# Reworking a minibinder against an LPD29 domain-containing protein

The target is the LPD29 domain-containing protein from *Erwinia typographi*, and the binder is a small helical protein.

Target: MHMHNPYESRPAADNKDADVTVYRAETDYLKAAPEYKHLSQEKNGAVQVAVNIRRELKKAFPGFKFSVTTRSCDCVNIKWTDGVTEERVKAITDKYRDSYFDSMQDLAVSCRSRFNEIYGGVGYVFTKREYSGRLKEKANVIFMQKYGHAFTGKEKTPEMLKRGELWKEGHYFHRNGFAVQTEINKILYQTE

Starting binder: SIDEELMDIVEDAYDTNDPESLRALLDRAEDLYERFKRSPESDDKEEDALFKELMQYIRQKLQ

Predicted starting complex, target first:
Amino acid sequence: MHMHNPYESRPAADNKDADVTVYRAETDYLKAAPEYKHLSQEKNGAVQVAVNIRRELKKAFPGFKFSVTTRSCDCVNIKWTDGVTEERVKAITDKYRDSYFDSMQDLAVSCRSRFNEIYGGVGYVFTKREYSGRLKEKANVIFMQKYGHAFTGKEKTPEMLKRGELWKEGHYFHRNGFAVQTEINKILYQTE
Amino acid sequence: SIDEELMDIVEDAYDTNDPESLRALLDRAEDLYERFKRSPESDDKEEDALFKELMQYIRQKLQ
């Protein structure tokens, strides 16, 4: 397990009252950190972020293909099929975000870090994981192993899963409506 | 897609210092830019700027 870099989440130097010697030492530490030696320090907005994310994903998930692109100064888009979960990708890419949405204030709030000052930052990193038929079938099997007892017509249920028709059996996990598609989507999200 | 090809060229340009390879990358960037200019999205000013910055970067590296 890779240890969290303690300076990765420190706020960017945005006031002159900070101890300049301490700030410089922490910045130098980040620039020299072995875990980031493959990352570009060449400042170039969202392009820098996209290059660094491409490099990080190649290192972390060798043999998996990711589409990492940008068209704007503040967004990076990441797309892939099956492969690793979105959670594992976000564990790498979240540090490149320099803002977040505060639901209490209903607005975006800047959180630019020292890492962002060196290796790049963007407001938005979008992930889109697409699911093949193979993974969907795997998720259906897992769903039936977990919840199959709640359905009648055993010989029909596997075929109805393939067609997305389980809700037609009139069964439901919870009396407030049908949650079959929601549960399958949760399984897909967690399945590799 | 044009976006994916653009990022491939960018990453290669960061990693390449050989003048012959850089000239080939510049040709690839110019060809891709012409495809972008003929695309339905040719009025995207931010992407147009990305192309121009890339080509300038490669030309500067050739000096």
């Amino acid at each position: 397990m890779h240890m969290h870099n303690p300076y990765e989440s420190r706020p960017a130097a945005d006031n002159k009252d900070a101890d300049v010697t301490v700030y410089r030492a922490e910045t130098d530490y980040l620039k020299a950190a072995p875990e980031y030696k493959h990352l570009s320090q060449e400042k170039n907005g969202a392009v820098q972020v996209a290059v660094n994310i491409r490099r990080e994903l190649k290192k972390a998930f060798p043999g998996f293909k990711f589409s990492v692109t940008t068209r704007s100064c503040d967004c990076v888009n990441i797309k892939w099929t099956d492969g690793v979960t979105e959670e594992r990708v976000k564990a790498i890419t979240d540090k490149y975000r320099d803002s977040y949405f505060d639901s209490m204030q209903d607005l975006a709030v800047s959180c630019r870090s020292r890492f962002n000052e060196i290796y790049g930052g963007v407001g938005y990193v979008f992930t889109k994981r697409e699911y093949s038929g193979r993974l969907k079938e795997k998720a259906n099997v897992i769903f039936m192993q977990k919840y199959g007892h709640a359905f009648t017509g055993k010989e029909k249920t596997p075929e109805m899963l393939k067609r997305g028709e389980l809700w037609k059996e009139g069964h439901y996990f919870h009396r407030n409506g049908f949650a079959v598609q929601t549960e399958i989507n949760k399984i897909l999200y967690q399945t590799e | 897609s044009i976006d994916e090809e653009l990022m491939d060229i960018v990453e290669d340009a960061y990693d390449t210092n050989d003048p012959e390879s850089l000239r080939a990358l510049l040709d690839r960037a110019e060809d891709l830019y012409e495809r972008f200019k003929r695309s339905p999205e040719s009025d995207d000013k931010e992407e147009d700027a990305l192309f121009k910055e890339l080509m300038q970067y490669i030309r500067q590296k050739l000096q």

All structures and binding outcomes here are computed by a structure prediction model; none were measured in the lab.

## Phenylalanine in place of Val10

Val10 sits on the binder's first helix, where it only grazes the target's Val47 and Val51. This mutation swaps a small greasy side chain for a large aromatic one.

On the matter of phenylalanine at position 10, binding is predicted to improve. Phe10 now rests firmly against the target's Val47, probably because its larger nonpolar surface covers more of that valine. The mutant becomes the incumbent, and Phe10 is carried forward.

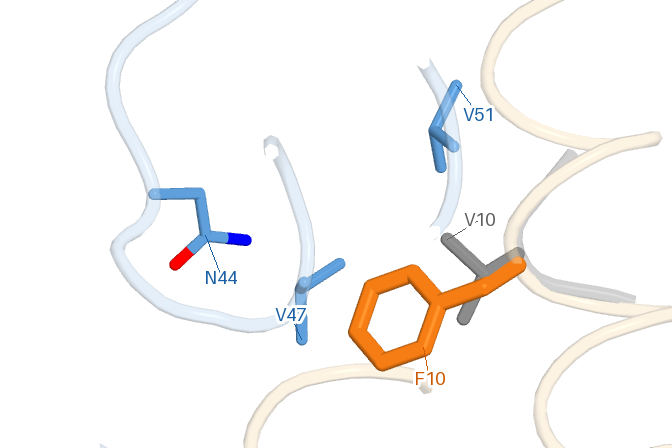
Close-up of phenylalanine in place of Val10, with the old side chain in gray, the new one in orange and the target's Asn44, Val47 and Val51 in blue. Each close-up shows one of several predicted models, with close polar atoms joined by dashes; the description keeps to bonds found in a majority of the models.

## Glutamine in place of Glu4, phenylalanine in place of Glu46

Glu4, on the first helix, hydrogen-bonds to the target's Ser67 and lies against Ser67 and Thr69. Glu46, on the third helix, touches the target's Ser72. Both mutations remove a negative charge.

With the pair in place, the mutant is predicted to underperform the incumbent by a wide margin. The model finds no reliable placement for it, so there are no new contacts to interpret. Losing two acids near a target surface that includes Arg71 may contribute, but the two effects can't be separated. The incumbent stays.

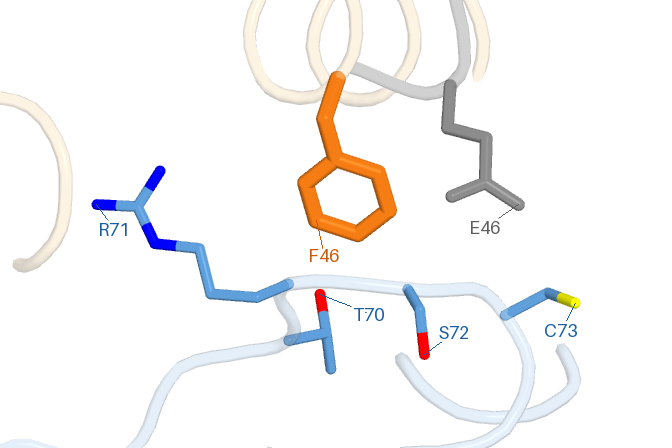
Close-up of phenylalanine in place of Glu46, with the target's Thr70, Arg71, Ser72 and Cys73.

## Aspartate in place of Glu4, leucine in place of Glu47

Glu4 is as before, bonded to the target's Ser67. Glu47, on the third helix, forms a salt bridge with the target's Arg71. The first mutation shortens an acid; the second replaces one with a nonpolar side chain.

Scoring of this pair against the target places its predicted binding above the incumbent's. Asp4 keeps the hydrogen bond to Ser67, while Leu47 merely brushes Arg71. The lost salt bridge may be affordable because other binder acids, Asp3, Glu41 and Asp44, still pair with that arginine. Which mutation helps is unknown, but both are carried forward in the new incumbent.

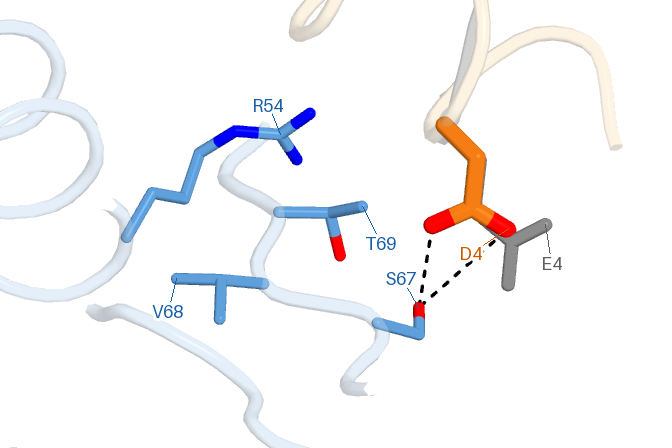
Close-up of aspartate in place of Glu4, with the target's Arg54, Ser67, Val68 and Thr69.

## Tryptophan in place of Met7, serine in place of Tyr14

Both positions are on the first helix. Met7 nestles against the target's Ala50 and Thr69. Tyr14 lies against Ser40, Glu42 and Val51 and hydrogen-bonds to Asn44.

On the matter of this double mutation, binding is predicted to suffer badly. No trustworthy pose emerges. Serine has no ring with which to cover what Tyr14 covered, a plausible part of the loss, though the bulky tryptophan could be equally to blame. The incumbent stays.

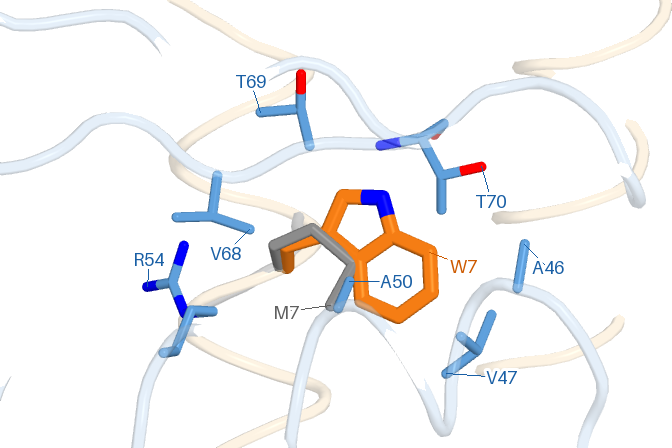
Close-up of tryptophan in place of Met7, laid onto the earlier design's pose, with the target's Ala46, Val47, Ala50, Arg54, Val68, Thr69 and Thr70.

## Glutamine in place of Glu41, aspartate in place of Glu53

Glu41, in the loop before the third helix, forms a salt bridge with the target's Arg71. Glu53, on the third helix, hydrogen-bonds to Asn44.

With both mutations in place, the mutant is predicted to roughly match the incumbent. Yet Gln41 has only slight contact with Arg71, and Asp53 has no lasting contact with the target. The shorter aspartate may simply not reach Asn44. Neither original contact looks indispensable in this pairing, but without a gain the incumbent stays.

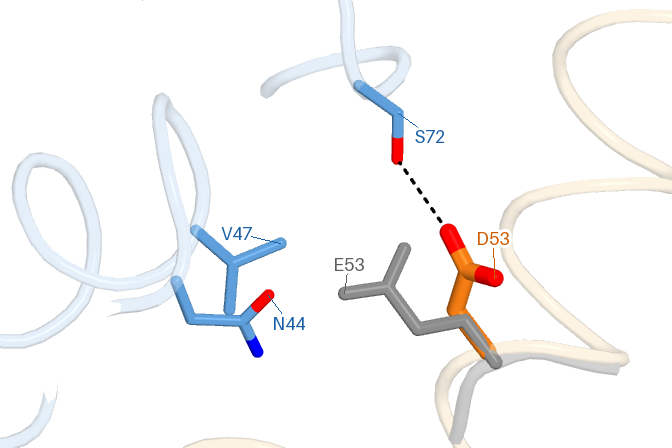
Close-up of aspartate in place of Glu53, with the target's Asn44, Val47 and Ser72.

## Leucine in place of Asp15, phenylalanine in place of Leu50

Asp15, on the first helix, forms a salt bridge with the target's Arg55. Leu50, on the third, lightly touches Val47, Thr70 and Arg71.

Scoring of this pair against the target places its predicted binding far below the incumbent's. The pose is too uncertain to read. Leucine cannot replace the charge pairing with Arg55, which may matter, but the larger ring at position 50 is an equally open suspect. The incumbent stays.

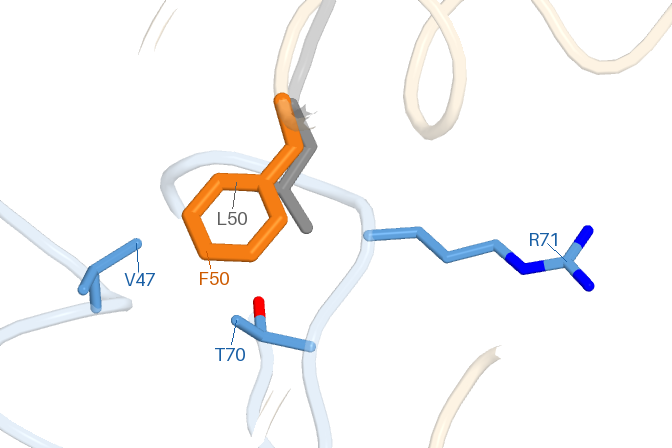
Close-up of phenylalanine in place of Leu50, laid onto the earlier design's pose, with the target's Val47, Thr70 and Arg71.

## Tyrosine in place of Asp4, threonine in place of Tyr14

Asp4 holds its hydrogen bond to the target's Ser67. Tyr14 has the broad contacts described earlier, plus its hydrogen bond to Asn44.

On the matter of these two mutations, binding is predicted to suffer heavily. Tyr4 lies against the target's Lys65 and Ser67, and its backbone hydrogen-bonds to Arg54. Thr14 makes only glancing contact with Ser40, Glu42, Val51 and Arg55, likely because it is much smaller than tyrosine. Elsewhere, the binder's Glu41 and Glu53 lose their polar contacts. The incumbent stays.

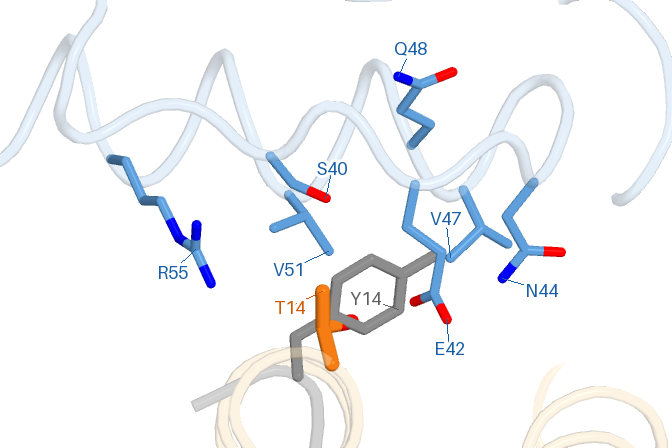
Close-up of threonine in place of Tyr14, with the target's Ser40, Glu42, Asn44, Val47, Gln48, Val51 and Arg55.

## Alanine in place of Asp3, phenylalanine in place of Tyr14

Asp3, near the start of the first helix, forms a salt bridge with the target's Arg71 and also touches Thr69. At position 14, the mutation keeps the aromatic ring and removes only the hydroxyl.

With this pair in place, the mutant is predicted to perform about as well as the incumbent. Ala3 still touches Thr69 but loses Arg71. Phe14 gives up the hydrogen bond, yet lies against Ser40, Glu42, Asn44, Val47, Gln48 and Val51. The ring probably supplies much of what position 14 offers. The incumbent stays.

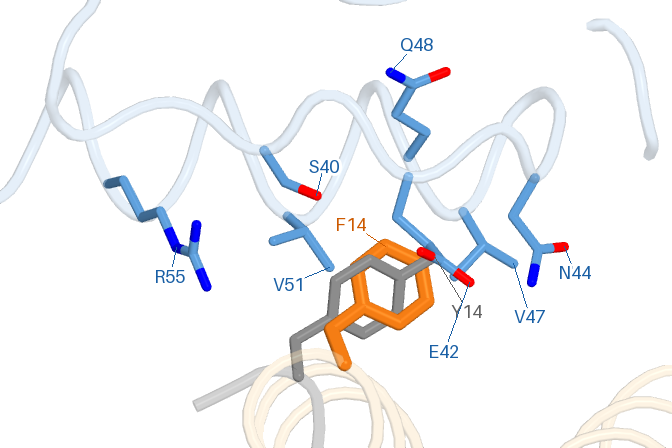
Close-up of phenylalanine in place of Tyr14, with the target's Ser40, Glu42, Asn44, Val47, Gln48, Val51 and Arg55.

## Leucine in place of Phe10, tyrosine in place of Glu53

Phe10 rests against the target's Val47, and Glu53 hydrogen-bonds to Asn44. One mutation removes a ring; the other adds one.

Scoring of this pair against the target places its predicted binding far below the incumbent's. Surprisingly, Leu10 still covers Val47 and Tyr53 still hydrogen-bonds to Asn44. Nearby, the binder's Tyr14 loses its hold on Ser40 and Glu42, but the contacts don't fully explain so large a drop. The incumbent stays.

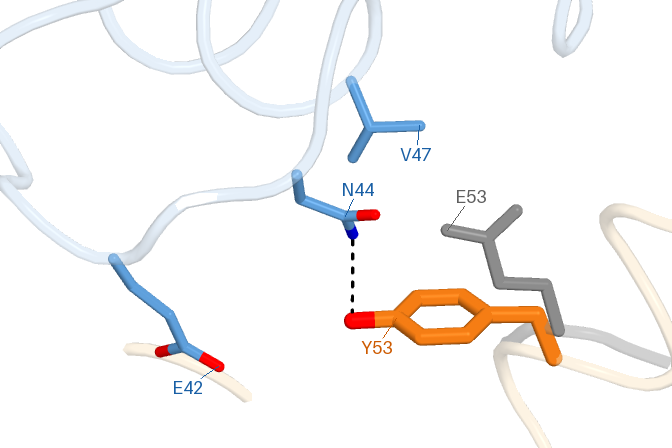
Close-up of tyrosine in place of Glu53, with the target's Glu42, Asn44 and Val47.

## Lysine in place of Glu46

In the incumbent, Glu46 lies against the target's Arg71 and Ser72. This single mutation reverses its charge.

On the matter of lysine at position 46, binding is predicted to suffer severely. Lys46 stays against Arg71 but loses Ser72. Two positive charges side by side should repel, which is the likeliest reason. The incumbent stays.

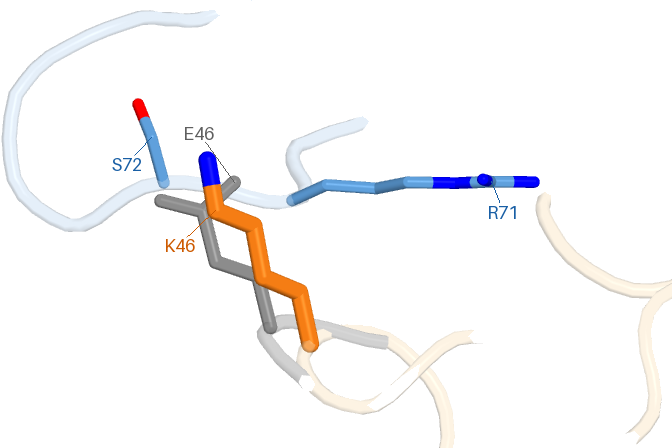
Close-up of lysine in place of Glu46, with the target's Arg71 and Ser72.

## Phenylalanine in place of Asp8, methionine in place of Glu11

These first-helix acids face a basic patch: Asp8 forms a salt bridge with the target's Arg54, and Glu11 with both Arg54 and Lys58.

With both acids replaced, the mutant is predicted to fall far short of the incumbent. The model commits to no clear pose. Neither nonpolar replacement can form a salt bridge, which probably leaves the target's positive charges unanswered. The incumbent stays.

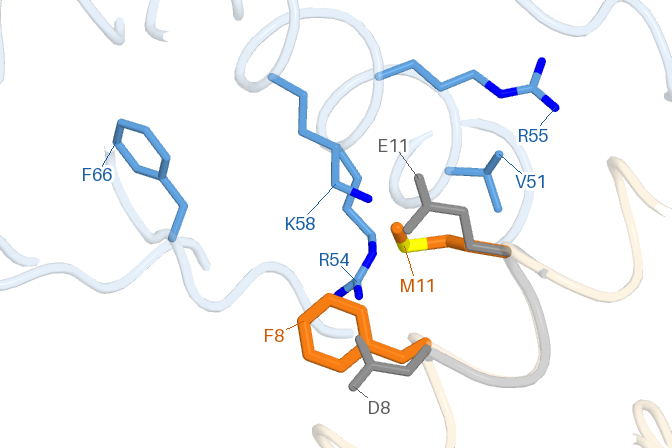
Close-up of phenylalanine in place of Asp8 and methionine in place of Glu11, laid onto the earlier design's pose, with the target's Val51, Arg54, Arg55, Lys58 and Phe66.

## Arginine in place of Tyr14, serine in place of Glu53

Tyr14 and Glu53 both hydrogen-bond to the target's Asn44, and Tyr14 also lies against Ser40, Glu42 and Val51.

Scoring of this pair against the target places its predicted binding far below the incumbent's. No dependable pose remains. Arginine lacks the aromatic ring and brings a positive charge near the target's Arg55, a plausible handicap, although the change at position 53 is not isolated. The incumbent stays.

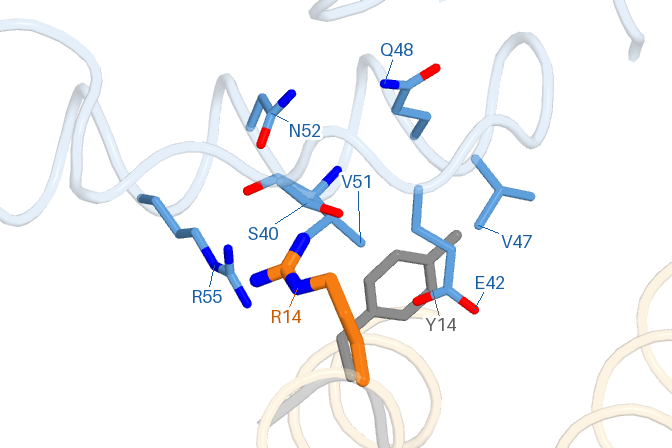
Close-up of arginine in place of Tyr14, laid onto the earlier design's pose, with the target's Ser40, Glu42, Val47, Gln48, Val51, Asn52 and Arg55.

## Tryptophan in place of Asp8, tyrosine in place of Glu41

Asp8 forms a salt bridge with the target's Arg54, and Glu41 forms one with Arg71. Both mutations trade an acid for an aromatic.

On the matter of this pair, binding is predicted to suffer, though less drastically than in many of the mutants so far. Trp8 lies against Arg54, while Tyr41 finds no lasting partner. The loss of two salt bridges probably outweighs the added aromatic surface. The incumbent stays.

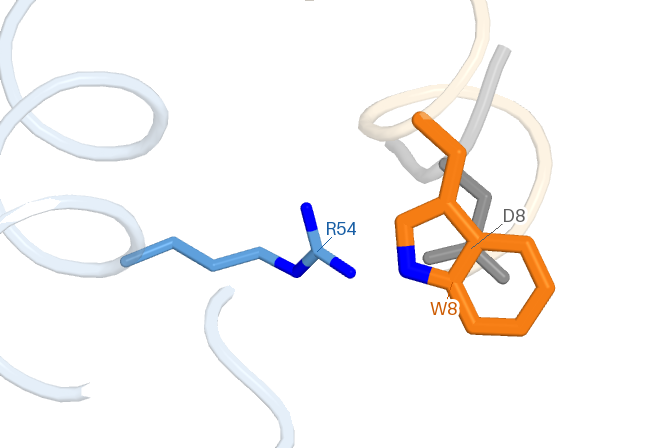
Close-up of tryptophan in place of Asp8, with the target's Arg54.

## Arginine in place of Glu11

Glu11 lies against the target's Arg54 and forms salt bridges with Arg54 and Lys58. Here its charge is reversed, with nothing else altered.

With arginine in place, the mutant is predicted to underperform the incumbent by a large margin. The pose is unreliable, but a positive side chain facing Arg54 and Lys58 should repel where glutamate attracted. The incumbent stays.

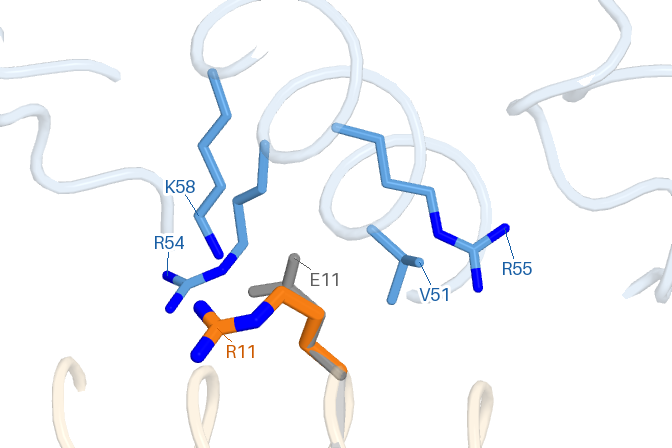
Close-up of arginine in place of Glu11, laid onto the earlier design's pose, with the target's Val51, Arg54, Arg55 and Lys58.

## Glutamate in place of Asp3, histidine in place of Tyr57

Asp3 pairs with the target's Arg71 and touches Thr69. Tyr57, late in the third helix, hydrogen-bonds to Glu42 and lies against it.

Scoring of this pair against the target places its predicted binding far below the incumbent's. Glu3 nevertheless keeps the salt bridge and the Thr69 contact, and His57 keeps the hydrogen bond while losing the broader contact with Glu42. These modest changes don't account for the size of the drop. The incumbent stays.

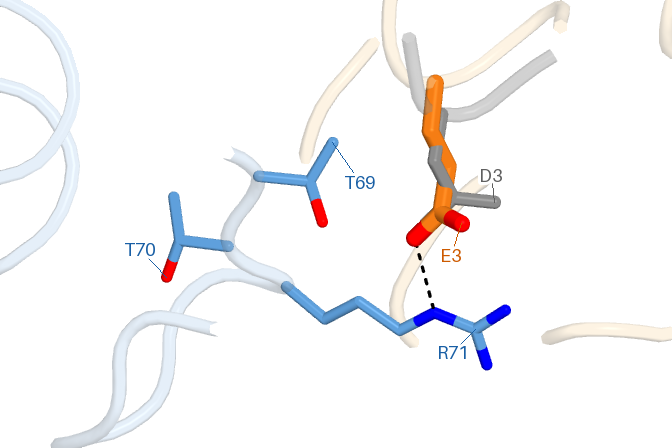
Close-up of glutamate in place of Asp3, with the target's Thr69, Thr70 and Arg71.

## Tyrosine in place of Glu46

Glu46 still lies against the target's Arg71 and Ser72. This mutation replaces its charge with a polar aromatic side chain.

On the matter of tyrosine at position 46, binding is predicted to be more or less unaffected. Tyr46 touches Thr70, Arg71, Ser72 and Cys73, and hydrogen-bonds to Thr70 and to the backbone of Ser72. These gains may offset the lost negative charge. The incumbent stays.

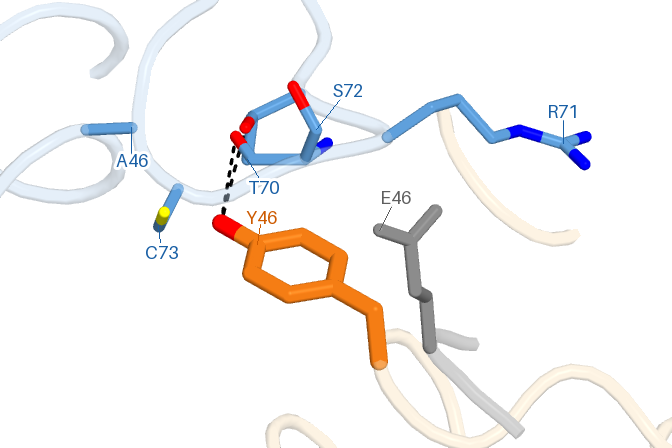
Close-up of tyrosine in place of Glu46, with the target's Ala46, Thr70, Arg71, Ser72 and Cys73.

## Tyrosine in place of Asp3, asparagine in place of Phe10

Asp3 has its salt bridge to the target's Arg71, and Phe10 its contact with Val47.

With both mutations in place, the mutant is predicted to do far worse than the incumbent. No pose can be trusted. Asparagine is small and polar, a poor match for nonpolar Val47, but the loss of Asp3's charge may contribute too. The incumbent stays.

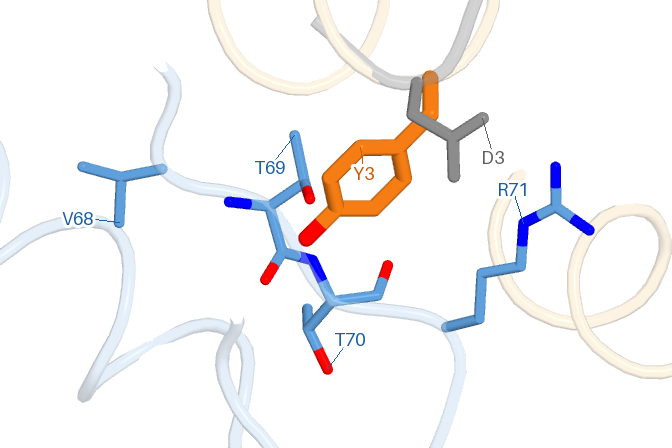
Close-up of tyrosine in place of Asp3, laid onto the earlier design's pose, with the target's Val68, Thr69, Thr70 and Arg71.

## The best design

The overall best is the incumbent carrying Phe10, Asp4 and Leu47. It is predicted to bind far better than the starting design, with a confidently modelled interface.

Final binder: SIDDELMDIFEDAYDTNDPESLRALLDRAEDLYERFKRSPESDDKELDALFKELMQYIRQKLQ

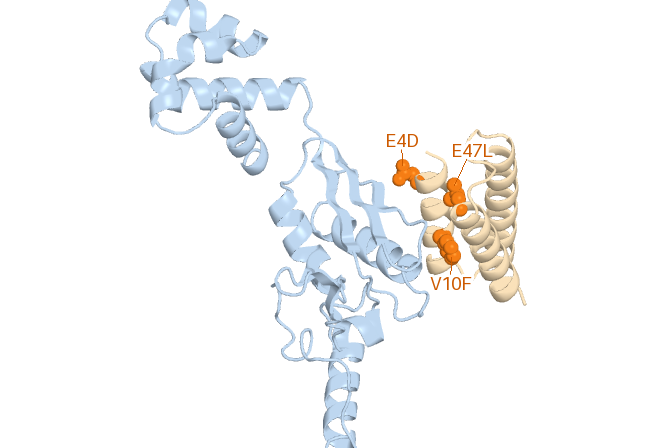
The whole final complex, with the target in pale blue, the binder in pale orange and the side chains that differ from the start as orange spheres.

## What this target wants from a binder

The predictions favor a first helix that combines greasy and acidic side chains. Position 10 wants a large nonpolar side chain against the target's Val47: phenylalanine beats valine on its own, while leucine and asparagine appear only in losing pairs. Position 14 wants an aromatic ring. Tyrosine and phenylalanine both serve, whereas serine, threonine and arginine all feature in heavy losses, each alongside another mutation.

Position 11 wants a negative charge facing Arg54 and Lys58, and arginine there is clearly disfavored. Acids at positions 8 and 15 also suit the target's arginines, though their replacements were tried only in pairs. At position 4, a short acid that bonds to Ser67 belongs to the best design.

Around Arg71, the predictions favor acids but allow some slack: single contacts from positions 3, 41 and 47 can be lost in certain combinations. Position 46 accepts glutamate or tyrosine, but not lysine. The clearest thing to avoid is a positive charge facing the target's own basic residues.